Designing a minibinder for the bleomycin resistance protein from Bacteroidota

A tryptophan next to a proline in a loop is the most distinctive feature of this site on the Bacteroidota bleomycin resistance protein. The binder was a helical miniprotein of 79 residues. Every structure described here, and every gain, loss or tie, was estimated by computation and not measured.

Target sequence: MISQIIPKLPFIDKQKTIDYYTNLGFEFVSDYGNYLIAVYNHSELHFFEFKDLMPTKSDFMLYLKISNNIDKFFDQIKAKNIEIHPNGTLETKPWHMKEFSLLDPNGTLLTFGEKV

Starting binder sequence: SNRDAMIAWGKKAIEILSNPNLTRPQVNLMISQLKNFVEAMPPSDKELVSLAIEALEKAKKLAPDSAEVDRLLKKARSS

This is the structural model for those sequences.
């Protein structure tokens, strides 16, 4: 019986990654030097050091489902001056999801979606 | 109509993927959305299938090592 699935994402610069995800609403609860643990409500996100990663060639990605008003979340993201992915601004897609995307400092693609 | 939205999205995807300077994360966003497009399109709709194939061929040029693009091309071409 699986009780939790925990994504592991890369970081190149520790402080930039901490600042980015803290600004996004995560709380960093552990720092082991080359490994970080962040939480958001009941979810965990882990980060491993990847100094040689080129952000423009990164294949890391995560889909985050929004259950309580993606429009409000998007407005909060924009109010914090977090850059929206240029081809991923908030839009209702013909597959019945309202989505937007971000790139973190490591080139990780974060897509947020709410069923509409 | 939803079909009109799919046509508009397909044409926009082709335009975006025509930029040879897209980064890997930018291409990956488009590939992820193309997956959803191919899954949502009626396989009998030749216009939508044609848009999907054209966009996927451009994505293949930008990400020639993508197994996902290969899989989606195979699916769309066999429709």

At the start, the binder's first two helices met the target's tryptophan, W95, and its neighbor P94. The beginning of helix 2 lay against the target loop from T56 to D59, with H85, N87 and the strand residues M61, L103 and L109 nearby. Below, residues numbered 40 or lower are the binder's, and those numbered 55 or higher are the target's. Each design was built on, and compared with, the template, meaning the best design up to that point.

Design 1. A5L/W9F altered helix 1, where A5 had only grazed the target's P94 and W9 had rested on both P94 and W95. The pair was expected to help and became the template. L5 packed against P94, F9 kept the contact with W95, and the binder's N2 gained a hydrogen bond to the P94 backbone. A longer aliphatic side chain beside a smaller aromatic one may fit this loop more closely, though the swaps could not be credited separately.

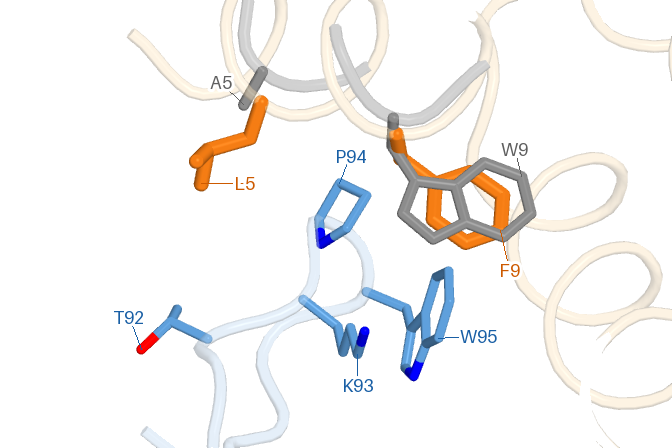
A5L and W9F near the target's T92, K93, P94 and W95, with old side chains in gray, new ones in orange and target residues in blue. The close-ups each come from a single predicted structure, whose polar contacts are dashed; the text follows the consensus of the predictions, so the two can differ.

Design 2. M6R/R24I replaced a methionine lying on P94 and an arginine that ran along K57, formed a salt bridge with D59 and hydrogen-bonded to T56 backbone to backbone. Together the swaps were expected to hurt badly. No reliable pose emerged. Isoleucine cannot pair with D59, and arginine brings charge to a nonpolar contact, so either could have been responsible.

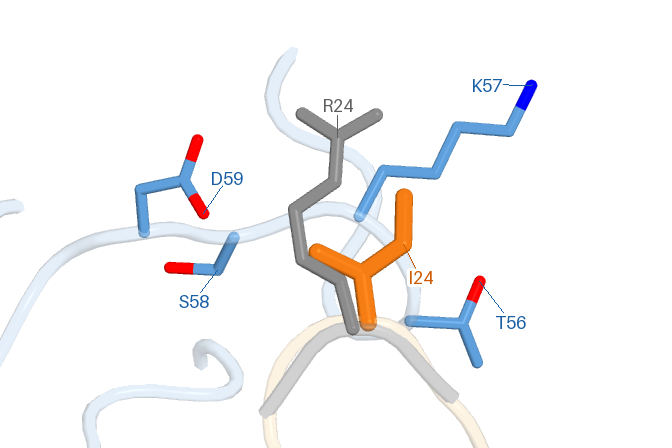
R24I, laid onto the template's pose, with the target's T56, K57, S58 and D59.

Design 3. In F9L/P25E, the outgoing phenylalanine had touched W95, and the proline had sat against T56, L103 and G107. The prediction was that this would hurt severely. The binder could not be placed with confidence. Plausible causes were the loss of an aromatic partner for W95 and the arrival of a carboxylate in a largely nonpolar spot.

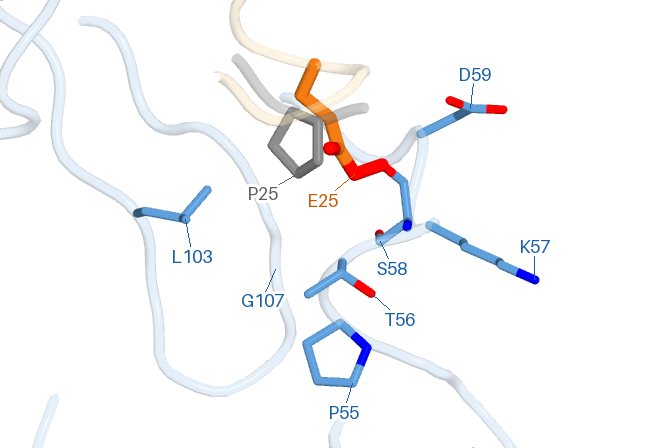
P25E with the target's P55 through D59, L103 and G107.

Design 4. R24Q changed only the arginine that lay along K57 and paired with D59. It was expected to hurt. Glutamine preserved the backbone bond to T56 and the packing on K57 and D59, but offered D59 a neutral hydrogen bond in place of the salt bridge. With so much else retained, the positive charge was probably what mattered.

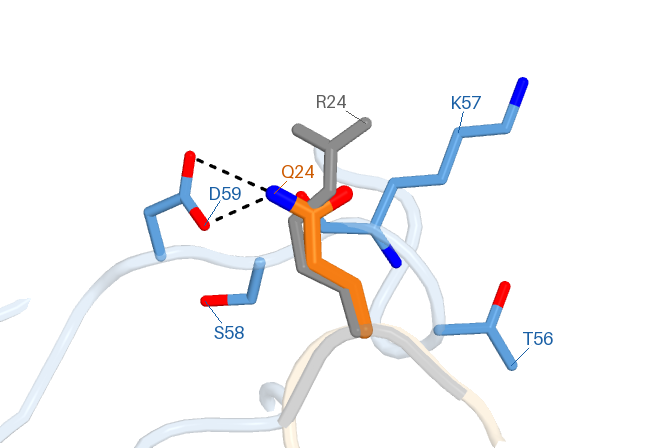
R24Q beside the target's T56, K57, S58 and D59.

Design 5. T23F/N36V exchanged the loop threonine that touched T56 and a helix 2 asparagine that touched W95. This combination was expected to hurt a great deal. Its pose was too uncertain to read contacts from. Both swaps made polar positions hydrophobic, and threonine just ahead of a helix often caps it, which phenylalanine cannot do.

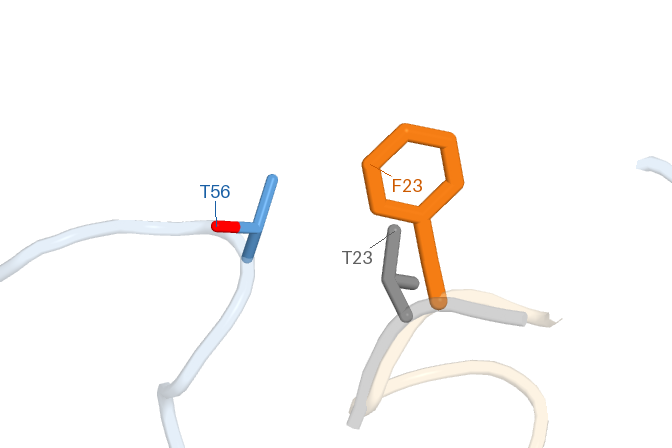
T23F, laid onto the template's pose, next to the target's T56.

Design 6. Q26D shortened a glutamine that had leaned on the target's H85 and gave it a negative charge. Little difference was expected, and the template stayed as it was. Aspartate kept the packing and added a hydrogen bond to H85. That bond may have only just repaid the cost of drawing a carboxylate away from water.

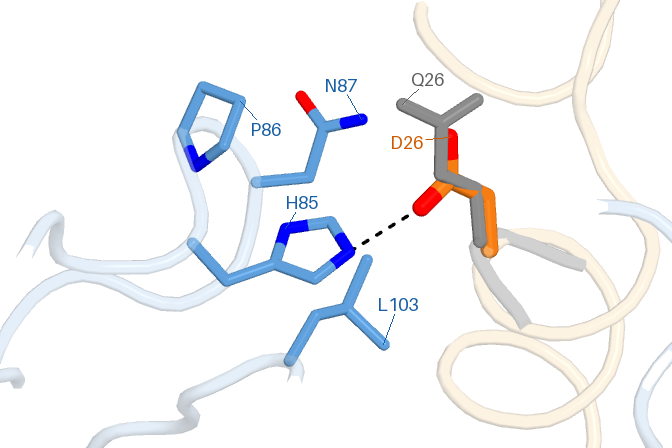
Q26D with the target's H85, P86, N87 and L103.

Design 7. Q33F/N36Y put aromatic rings in place of two amides, both of which had touched W95. The change was expected to hurt heavily. No dependable pose was found. Rings can stack well on tryptophan, but these may have been too bulky for the space around it.

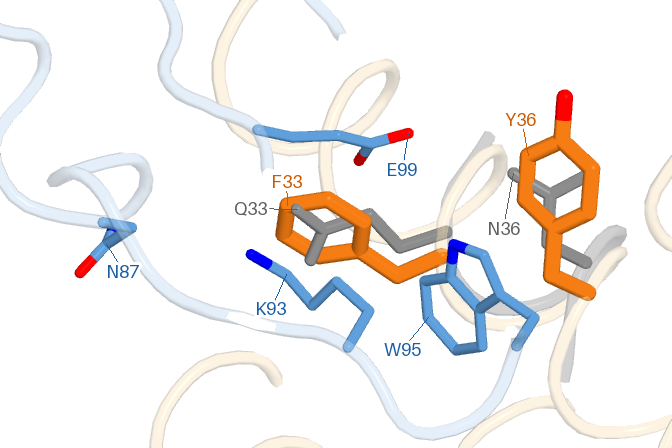
Q33F and N36Y among the target's N87, K93, W95 and E99.

Design 8. K12L/P25V removed a helix 1 lysine that formed a salt bridge with the target's E91, along with the proline resting on T56, L103 and G107. This too was expected to hurt greatly. The model gave no trustworthy placement, so the lost charge pair could not be separated from the lost proline, a residue well suited to the first turn of a helix.

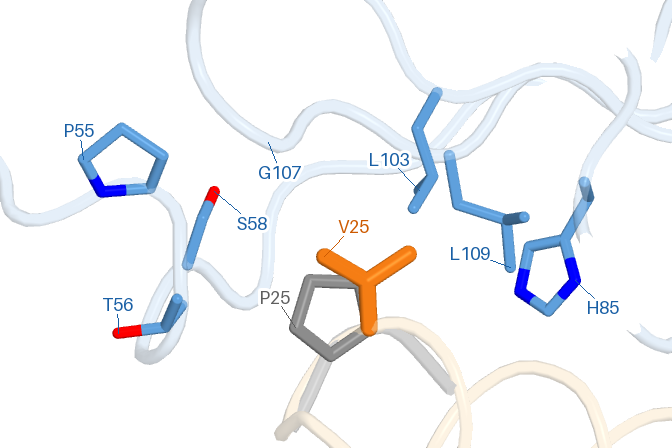
P25V, laid onto the template's pose, with the target's P55, T56, S58, H85, L103, G107 and L109.

Design 9. P25V/Q26A combined valine in place of that same proline with alanine in place of the glutamine on H85. The pair was expected to hurt by a wide margin. The binder shifted, taking V25 over to D59, M61 and L109, while A26 only brushed H85, N87 and L109. Binder L5 reached T92, but the hydrogen bonds from N2 to P94 and from N28 to D59 disappeared, as did the packing of R24 on D59. The original residues may have held helix 2 in register.

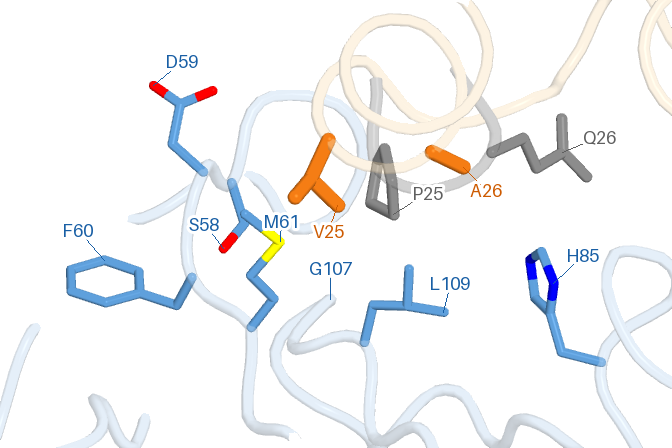
P25V and Q26A with the target's S58 through M61, H85, G107 and L109.

Design 10. I16Y/Q33L replaced an isoleucine touching N87 and a glutamine touching W95. The swaps were expected to hurt substantially. Y16 still met N87, and L33 reached K93 as well as W95, but N2 lost its bond to P94 and Q26 left H85. The new side chains may have nudged the binder out of its seat at the expense of contacts elsewhere.

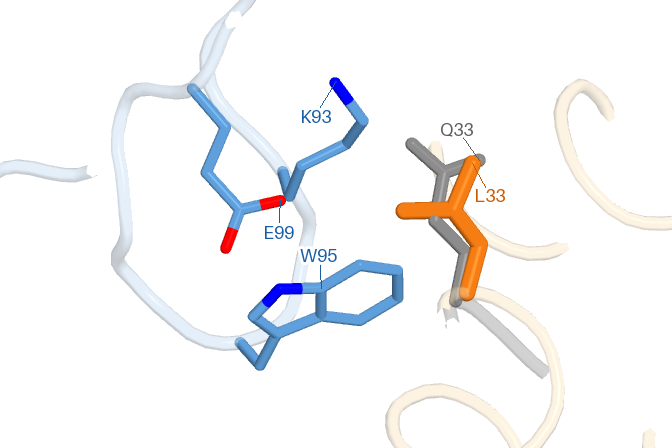
Q33L near the target's K93, W95 and E99.

Design 11. T23E/Q26D placed acids where threonine had touched T56 and glutamine had touched H85. This pairing was expected to help, and it became the template. E23 stayed on T56, and D26 packed against and hydrogen-bonded to both H85 and N87, although P25 let go of G107 and L29 of H85 and S101. Since Q26D alone had been neutral, E23 seemed to be needed, by itself or in concert with D26. Acids at the start of a helix complement its dipole, which may have steadied this end of helix 2.

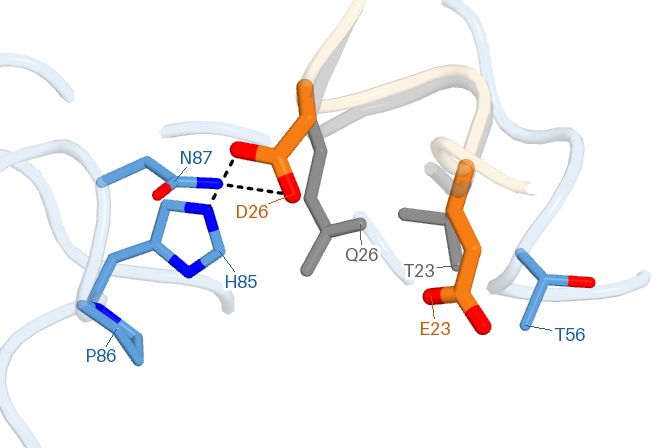
T23E and Q26D with the target's T56, H85, P86 and N87.

Design 12. L5V trimmed the leucine that packed on P94. The smaller residue was expected to hurt. Valine still touched P94, so the contacts did not explain the drop. Its shorter reach and weaker preference for helices were possible reasons.

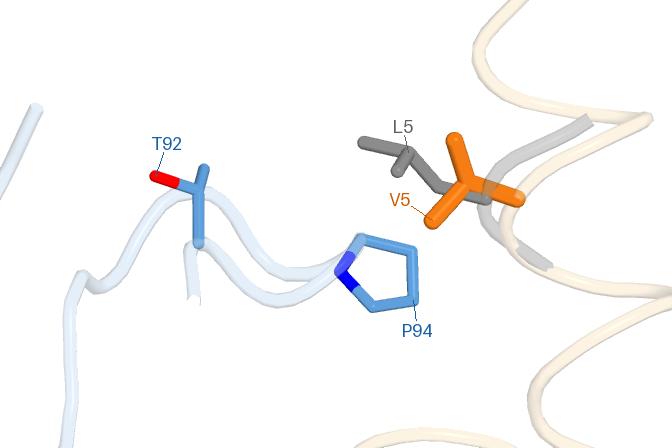
L5V beside the target's T92 and P94.

Design 13. E23L/P25Y took out the glutamate on T56 and the proline on T56 and L103. These swaps were expected to hurt. L23 made no lasting contact, and Y25 lay on H85 and L103. The backbone bond from R24 to T56 was lost, along with the packing of N28 on M61, suggesting that this end of the binder had eased away from the target loop.

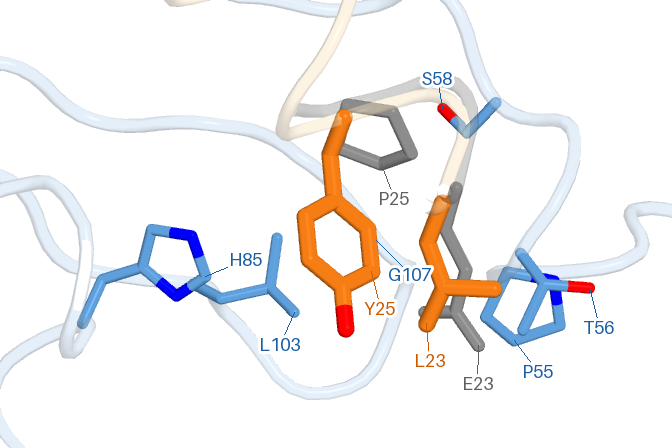
E23L and P25Y with the target's P55, T56, S58, H85, L103 and G107.

Design 14. M6G removed the whole side chain of the methionine lying on P94. The swap was expected to help and was carried into the template. Glycine itself scarcely reached P94, but the binder's F9 and F37 now packed on that proline, and L5 gained T92. Methionine had probably acted as a spacer, and clearing it let the surrounding hydrophobic residues close in, outweighing glycine's usual cost in a helix.

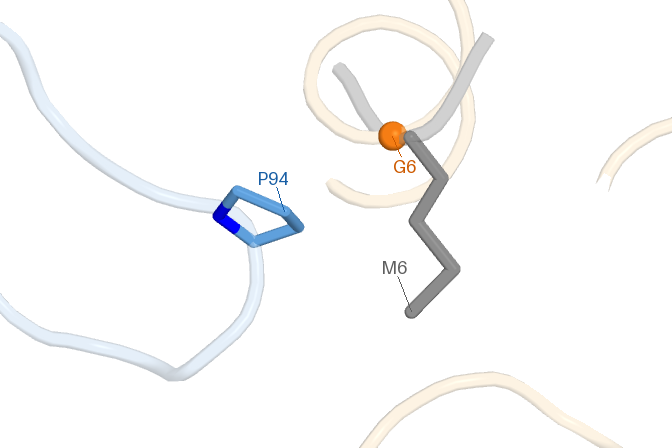
M6G next to the target's P94.

Design 15. N2Q lengthened the asparagine that packed on P94 and hydrogen-bonded to its backbone. The extra methylene was expected to hurt. Glutamine kept both interactions and also touched H96, but L5 lost T92 and D26 no longer packed on N87. Making the same bond with a longer side chain may have displaced the binder a little.

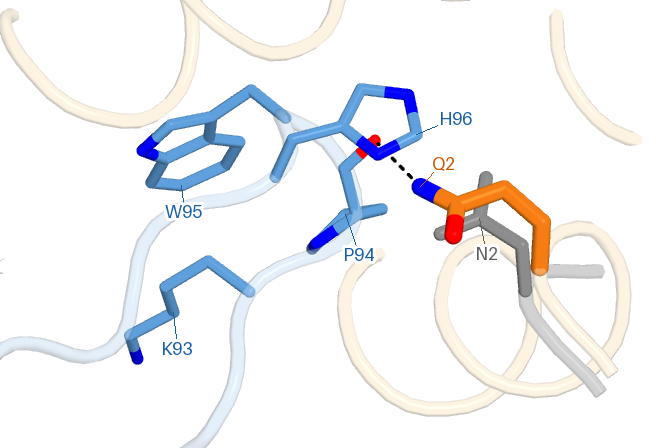
N2Q with the target's K93, P94, W95 and H96.

Design 16. E23F put an aromatic ring in place of the glutamate on T56. By itself, this swap was expected to hurt sharply. F23 still touched T56, while D26 lost its packing on N87, a modest change for so large a drop. Together with designs 5 and 13, the result suggested that position 23 needed a polar residue, perhaps for the sake of the binder's own helix.

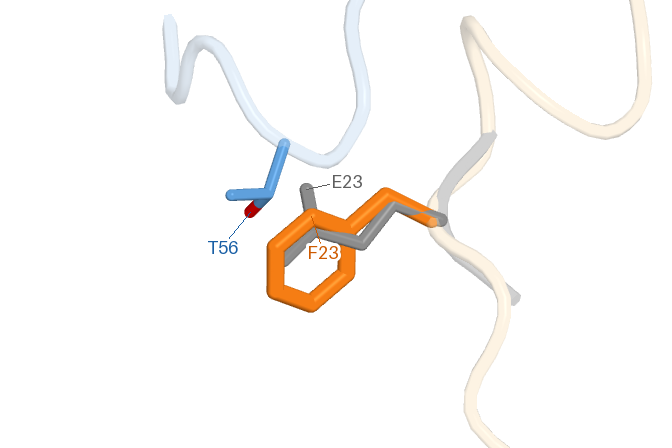
E23F against the target's T56.

Design 17. D26R reversed the charge of the aspartate bonded to H85 and N87. The reversal was expected to hurt considerably. Arginine lay against H85 and P86 but made neither hydrogen bond. L29 regained H85 and S101, while L5 lost T92. The likely reason was that a long, positive donor could not stand in for a short acceptor here.

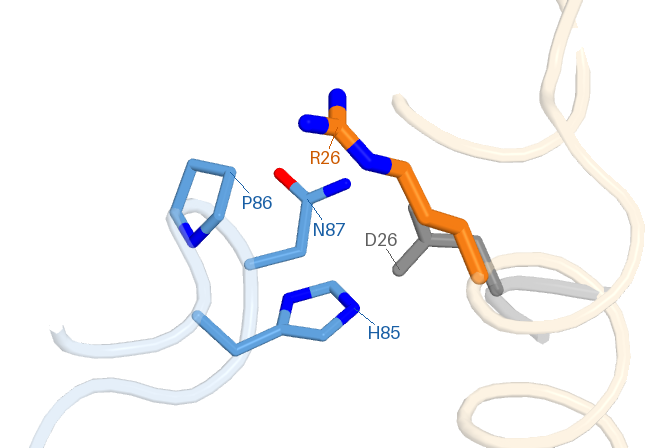
D26R with the target's H85, P86 and N87.

Design 18. D26E/A40Y lengthened that same aspartate and enlarged an alanine that touched W95. The two together were expected to hurt. E26 packed on H85 without hydrogen-bonding to it or to N87, and Y40 covered P94 and W95. N2 traded its packing on P94 for a hydrogen bond to H96, L29 regained S101, and L5 lost T92. Keeping the charge did not preserve the bonds at position 26, though tyrosine's bulk may have shared the blame.

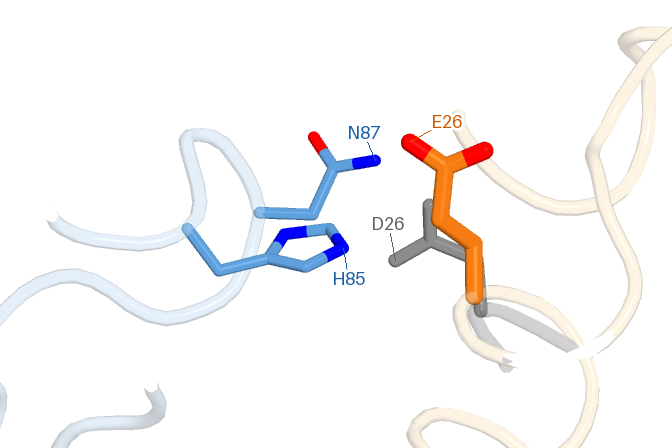
D26E near the target's H85 and N87.

Design 19. I16G/F37A cut back the isoleucine on N87 and the phenylalanine on P94 and W95. The double truncation was expected to hurt severely. G16 had no stable contact, and A37 reached only W95. D26 parted from N87 altogether, although L29 returned to H85. Losing both large side chains probably loosened the interface, and perhaps the packing between the binder's helices too.

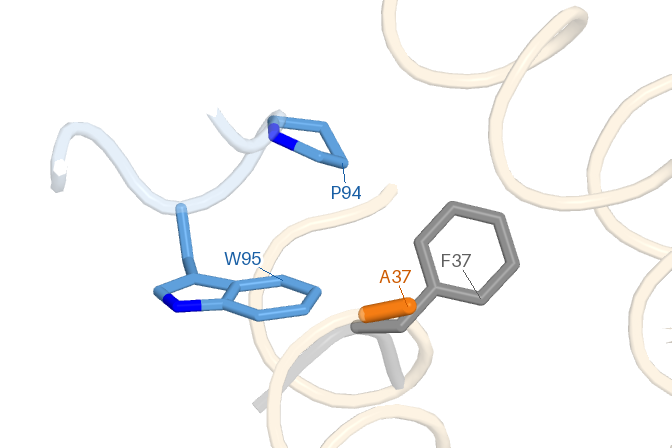
F37A beside the target's P94 and W95.

The best overall was design 14, which carried A5L/M6G/W9F/T23E/Q26D. It was predicted to be far better than the starting binder, and its interface was modelled with confidence.

Final binder sequence: SNRDLGIAFGKKAIEILSNPNLERPDVNLMISQLKNFVEAMPPSDKELVSLAIEALEKAKKLAPDSAEVDRLLKKARSS

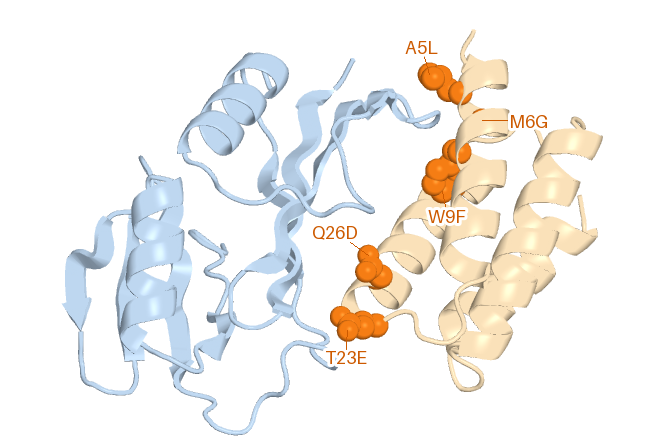
The whole final complex, with the target in pale blue, the binder in pale orange and the side chains that differ from the start as orange spheres.

Around the target's P94 and W95, the predictions favored a close hydrophobic fit from binder L5, F9 and F37, with glycine at position 6 to make room and a short amide at position 2 bonding to the P94 backbone. Q33, N36 and A40 completed the contact with W95. Designs that made these three larger or more hydrophobic all fared worse, although each carried a second swap.

Across the rest of the site, the predictions favored a positive R24 for the target's D59, supported by a hydrogen bond from N28, and a short, acidic D26 for H85 and N87, accompanied by E23 beside T56. P25 on L103, L29 on L109 and I16 on N87 supplied the packing. They weighed against a hydrophobic residue at 23, a neutral one at 24 and a long one at 26. Every design that replaced P25 also lost ground, though that swap was never tested alone.